The binder covers a mixed surface on its target, a nuclear transport factor 2 family protein from Nitrospirota. A helix and neighbouring strands present aromatic and aliphatic side chains, while the surrounding loops add polar and charged groups.

Target sequence: MSATNLQQRLEDLLSHIRQGKVIEAMNEFYDTDTVMQDNANPPTKGLAANIEREKQFMNGVKEWKGFHVTATGIGDNTTFYESAMDFIATNGQPVHMEQTSVAKWKNSKIVHERFYYDTGKRAS

The binder is an antibody Fv with a heavy chain (HC) and a light chain (LC): VH: QVQLVQSGAEVKKPGASVKVSCKGSGYFSPYANIHWVRQAPGQRLEWIGEIDPQFDETYYNQKFKGRVTLTVDISASTAYMELSSLRSEDTAVYYCARSPNFFFTHGGLDVWGQGTLVTVSS VL: DVVMTQSPLSLPVTPGEPASISCRSSQSLYLSNGKNGLNWYLQKPGQSPQLLIYGASNRASGVPDRFSGSGSGTDFTLKISRVEAEDVGVYYCMQDWAESITFGQGTKVEIK

Numbering is sequential along each chain, and residues without an HC or LC label belong to the target. All structures and outcomes here are computed, not measured. Each step is compared with the baseline, the best design so far, and its mutations are carried forward only if it ranks higher.

Step 1. HC Thr105, in CDR-H3, grazes Thr119. What does HC T105W do?

Prediction: The variant ranks lower and cannot be placed reliably on the target. The bulky indole may not fit, but there are no dependable contacts to confirm this.

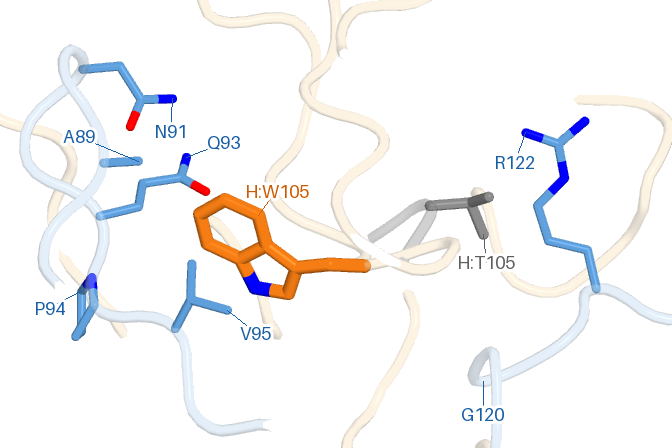
HC T105W laid onto the earlier pose, with the old side chain gray, the new one orange and target residues, including Gln93, Val95 and Arg122, blue. The close-ups each come from a single predicted structure, whose polar contacts are dashed; the text follows the consensus of the predictions, so the two can differ.

Step 2. HC Tyr27, in CDR-H1, hydrogen-bonds to the Gln56 backbone and rests against Asn59 and Gly60. How does HC Y27L fare?

Prediction: It is a poorer predicted binder, and its pose is uncertain. Leucine has neither the ring nor the hydroxyl, which probably help hold this loop against the helix.

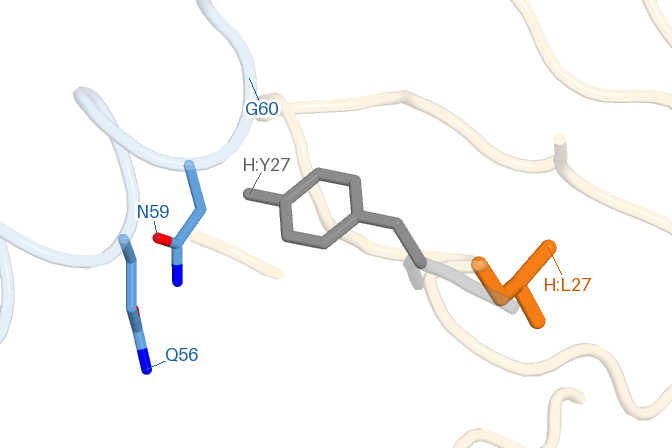
HC Y27L laid onto the earlier pose, beside Gln56, Asn59 and Gly60.

Step 3. HC Pro100, in CDR-H3, only brushes Asn91 and Gln93. What follows from HC P100L?

Prediction: The variant is predicted to bind more tightly and becomes the baseline. Leucine settles against Asn91, although HC Phe104 loses contact with Met97. The longer side chain probably fills space that proline cannot reach.

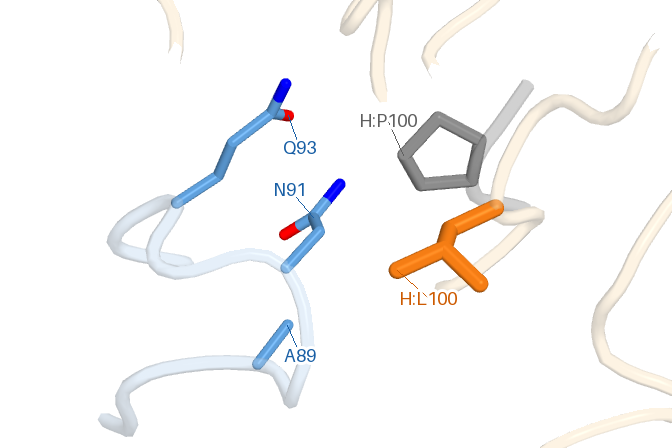
HC P100L with Ala89, Asn91 and Gln93.

Step 4. HC Phe104 lies against Thr119, while LC Glu99 and LC Ile101, in CDR-L3, skim Arg122. What happens with HC F104G, LC E99I and LC I101L together?

Prediction: The trio ranks higher and is carried forward. HC Gly104 grazes Thr119, LC Ile99 lightly meets Lys121, Arg122 and Ala123, and LC Leu101 has no lasting contact. HC Phe55 gains Pro42, LC Trp97 trades Ala123 for Arg122, and the salt bridge from HC Glu50 to Arg122 disappears. These mixed changes neither explain the gain nor single out a mutation.

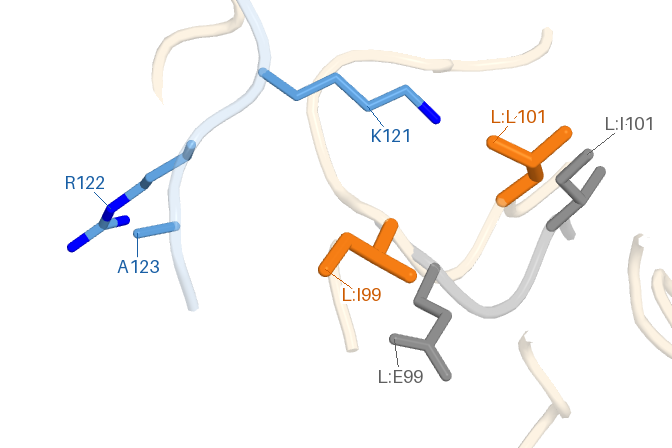
LC E99I and LC I101L with Lys121, Arg122 and Ala123.

Step 5. LC Tyr54, a framework residue, leans on Gln93. What is the effect of LC Y54Q?

Prediction: The mutation is predicted to destabilize the complex. Glutamine still meets Gln93, but the binder shifts, and Arg122 contacts HC His106 in place of LC Trp97. Tyrosine may help set the binder's orientation.

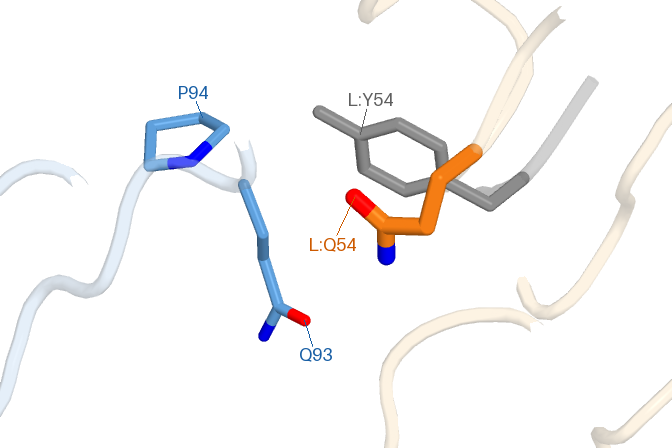
LC Y54Q with Gln93 and Pro94.

Step 6. HC Phe55, in CDR-H2, covers Asp38, Asn41 and Pro42. Where does HC F55D rank?

Prediction: It ranks far lower. Aspartate keeps only Asn41, and gains elsewhere, including the restored HC Glu50 salt bridge, do not compensate. Losing a broad ring and bringing negative charge near Asp38 are both likely costs.

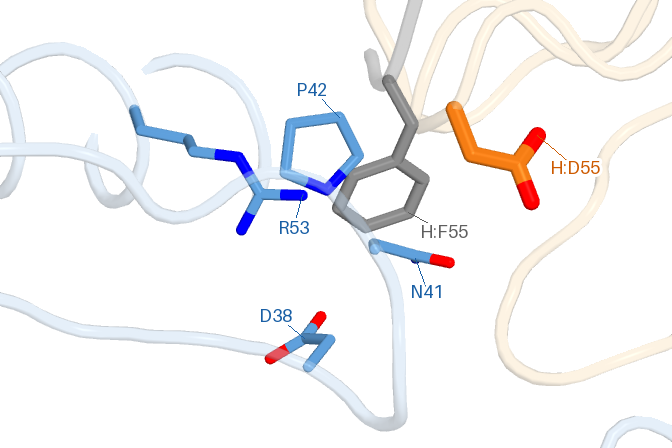
HC F55D with Asp38, Asn41, Pro42 and Arg53.

Step 7. HC Glu57, in CDR-H2, brushes Asn41 and Pro42, HC Leu100 rests on Asn91, and LC Trp97 lies against Arg122. What do HC E57L, HC L100R and LC W97D do together?

Prediction: The variant is predicted to bind much more weakly, and no reliable pose emerges. Replacing two hydrophobic contact residues with charged ones may be responsible, but the mutations cannot be judged separately.

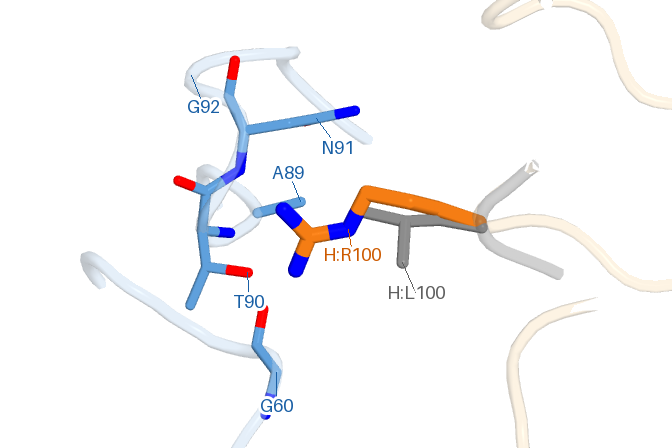
HC L100R laid onto the earlier pose, near Ala89, Thr90 and Asn91.

Step 8. HC Phe103 sits among Phe57, Met97 and Tyr117. HC Asp110 hydrogen-bonds to Asn91, and LC Ser32, in CDR-L1, to Asp118. How do HC F103Y, HC D110S and LC S32G fare?

Prediction: Together they make a poorer predicted binder. HC Tyr103 keeps Met97 and Tyr117, adds Thr119 and bonds to the Glu98 backbone, but leaves Phe57. Neither HC Ser110 nor LC Gly32 holds a contact. The lost hydrogen bonds and aromatic packing plausibly outweigh the additions.

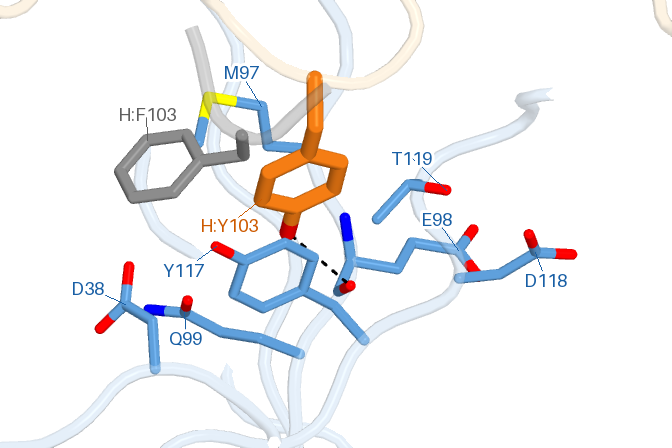
HC F103Y with Met97, Glu98, Tyr117 and Thr119.

Step 9. HC Phe55 covers Asp38, Asn41 and Pro42, and HC His106, in CDR-H3, meets Gly120. What comes of HC F55Y with HC H106Y?

Prediction: The pair ranks about the same, so the baseline stays. HC Tyr55 retains Asn41 and Pro42 and hydrogen-bonds to Arg53. HC Tyr106 lies against Val95 and bonds to the His96 backbone. The new rings may simply exchange contacts of similar worth.

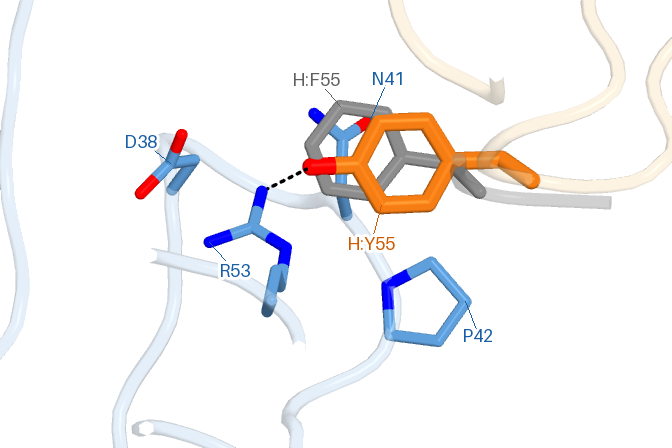
HC F55Y with Asp38, Asn41, Pro42 and Arg53.

Step 10. HC Leu100 rests on Asn91, which LC Ser61, in CDR-L2, just reaches. What about HC L100Y with LC S61L?

Prediction: Predicted binding is essentially unchanged, and neither mutation is kept. HC Tyr100 contacts Ala89 and Asn91 and hydrogen-bonds to Thr90, while LC Leu61 presses against Asn91. This loop seems to accommodate extra bulk without rewarding it.

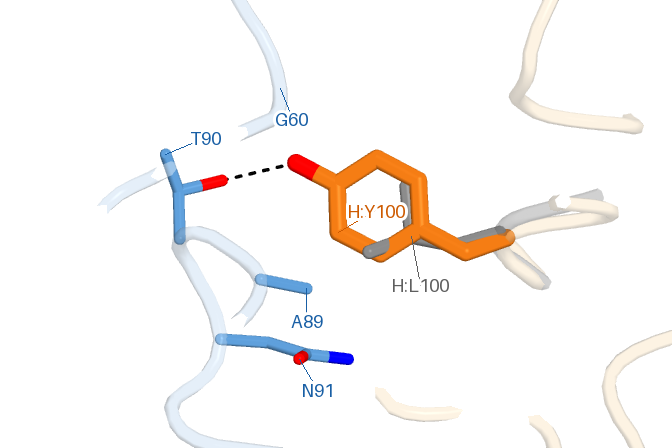
HC L100Y with Gly60, Ala89, Thr90 and Asn91.

Step 11. HC Gln54, in CDR-H2, lies along Arg53 and hydrogen-bonds to it. What does HC Q54D do?

Prediction: The variant is predicted to bind more weakly, even though aspartate forms a salt bridge with Arg53. HC Phe55 loses Asp38, and the contacts around Arg122 rearrange. Nearby Asp38 may make this a poor place for another negative charge.

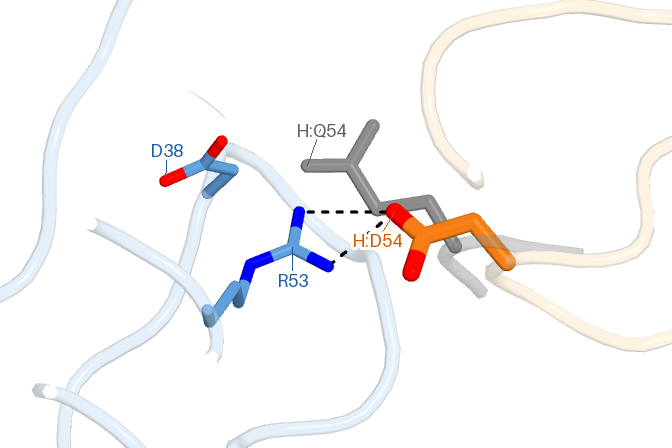
HC Q54D with Asp38 and Arg53.

Step 12. HC Pro30, in CDR-H1, sits against Gln56, while LC Asp96, in CDR-L3, has no persistent contact. How do HC P30I and LC D96P fare?

Prediction: They are predicted to stabilize the complex, and both join the baseline. HC Ile30 spans Arg53 and Gln56, and its backbone hydrogen-bonds to Gln56. HC Ser29 also meets Gln56, HC Tyr27 regains its bond there, and LC Pro96 grazes Lys121. A closer fit to the helix is a plausible cause, though neither mutation is tested alone.

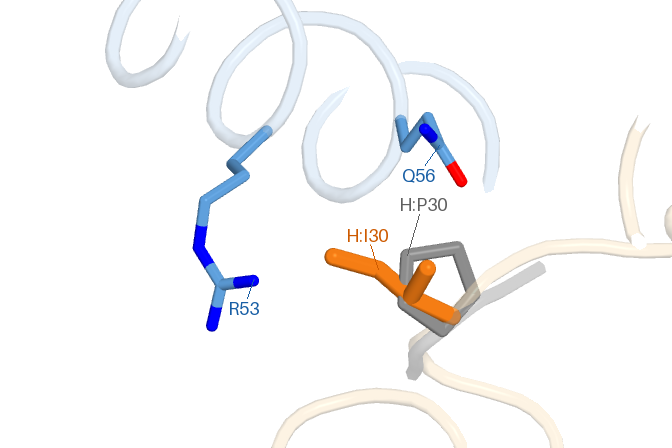
HC P30I with Arg53 and Gln56.

Step 13. HC Tyr27 engages Gln56, Asn59 and Gly60, and HC Asp110 hydrogen-bonds to Asn91. Where do HC Y27H and HC D110G leave the design?

Prediction: It is a far poorer predicted binder. Neither new residue keeps hold of the target, and HC Ser29 loses Gln56. Releasing the helix and the Asn91 loop at once probably accounts for the large drop.

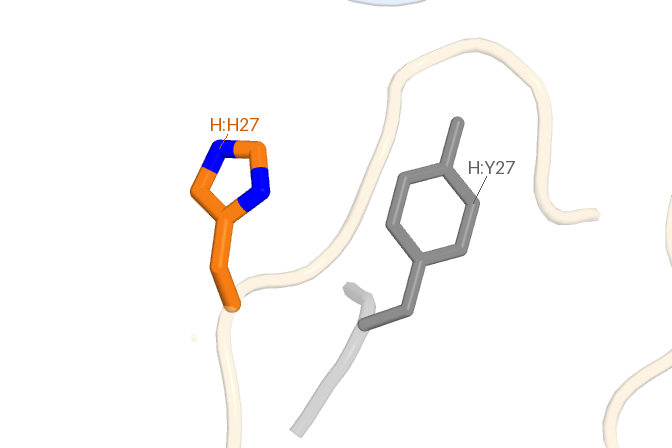
HC Y27H, with the earlier binder laid onto the new pose.

Step 14. The HC Gln54 backbone bonds to Arg53. LC Tyr30 skims Arg122, and LC Ala98 brushes Lys121, Arg122 and Ser124. What happens with HC Q54E, LC Y30V and LC A98S?

Prediction: The combination ranks lower. HC Glu54 forms a salt bridge with Arg53 but sits close to Asp38, and both LC positions lose their light contacts. Charge repulsion would fit the aspartate result too, although the LC mutations may contribute.

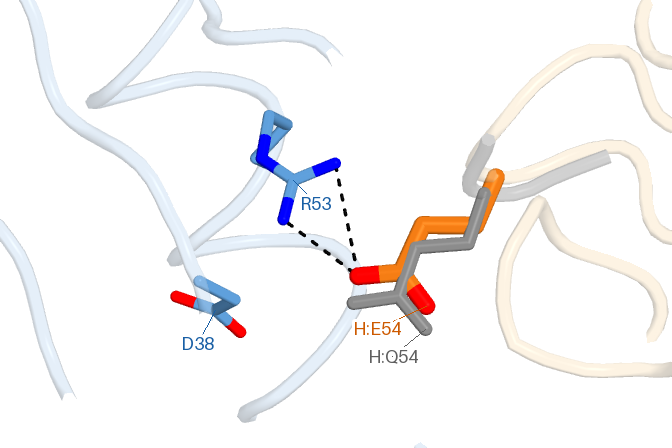
HC Q54E with Asp38 and Arg53.

Step 15. LC Tyr54 leans on Gln93, and LC Ile99 now rests on Ala123. What is the effect of LC Y54F with LC I99L?

Prediction: The variant is predicted to bind far more weakly. LC Phe54 still meets Gln93, but the HC Gly107 backbone loses its hydrogen bond to that residue. LC Leu99 leaves Ala123 and only grazes Arg122. The missing hydroxyl, the altered branching or both may disturb the fit.

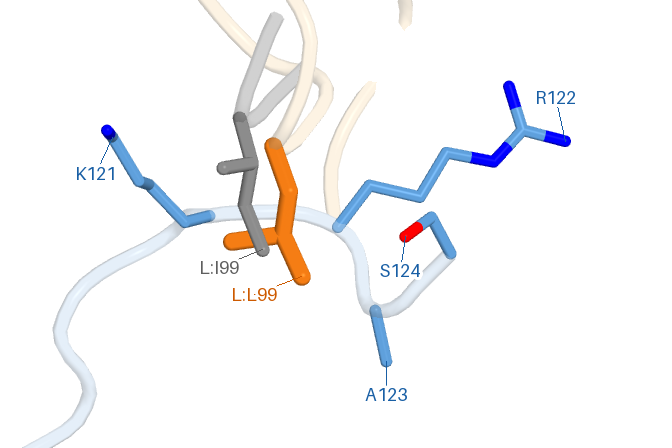
LC I99L with Lys121, Arg122, Ala123 and Ser124.

The best design overall comes from step 12 and ranks far higher than the start, with a confidently modelled interface. It carries HC P30I, P100L and F104G, and LC D96P, E99I and I101L.

Final sequence: VH: QVQLVQSGAEVKKPGASVKVSCKGSGYFSIYANIHWVRQAPGQRLEWIGEIDPQFDETYYNQKFKGRVTLTVDISASTAYMELSSLRSEDTAVYYCARSLNFFGTHGGLDVWGQGTLVTVSS VL: DVVMTQSPLSLPVTPGEPASISCRSSQSLYLSNGKNGLNWYLQKPGQSPQLLIYGASNRASGVPDRFSGSGSGTDFTLKISRVEAEDVGVYYCMQPWAISLTFGQGTKVEIK

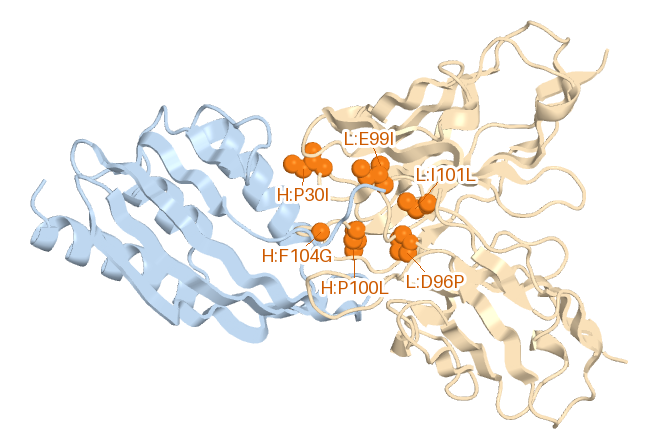
The whole final complex, with the target pale blue, the binder pale orange and side chains that differ from the start as orange spheres.

Against this target, the predictions favor an aromatic core bordered by close packing and hydrogen bonds. HC Phe102, never varied here, covers Phe57, Phe87, Ala89 and Val95, while HC Phe103 meets Phe57, Met85, Met97 and Tyr117. Along the helix, the favored design uses tyrosines at HC 27 and HC 31 and isoleucine at HC 30. CDR-H2 does best with neutral glutamine at HC 54 and an aromatic ring at HC 55.

Around Asn91 and Gln93, the predictions favor a sizeable uncharged side chain at HC 100, hydrogen bonds from HC Asp110 and the HC Gly107 backbone, and tyrosine at LC 54. LC Ser32, LC Trp97 and LC Ile99 hold the target's C-terminal stretch. The rankings argue against acidic residues at HC 54 or HC 55, tryptophan at HC 105, and replacing HC Tyr27 or LC Tyr54. Even a new salt bridge or a conservative-looking mutation needs weighing against the contacts it displaces.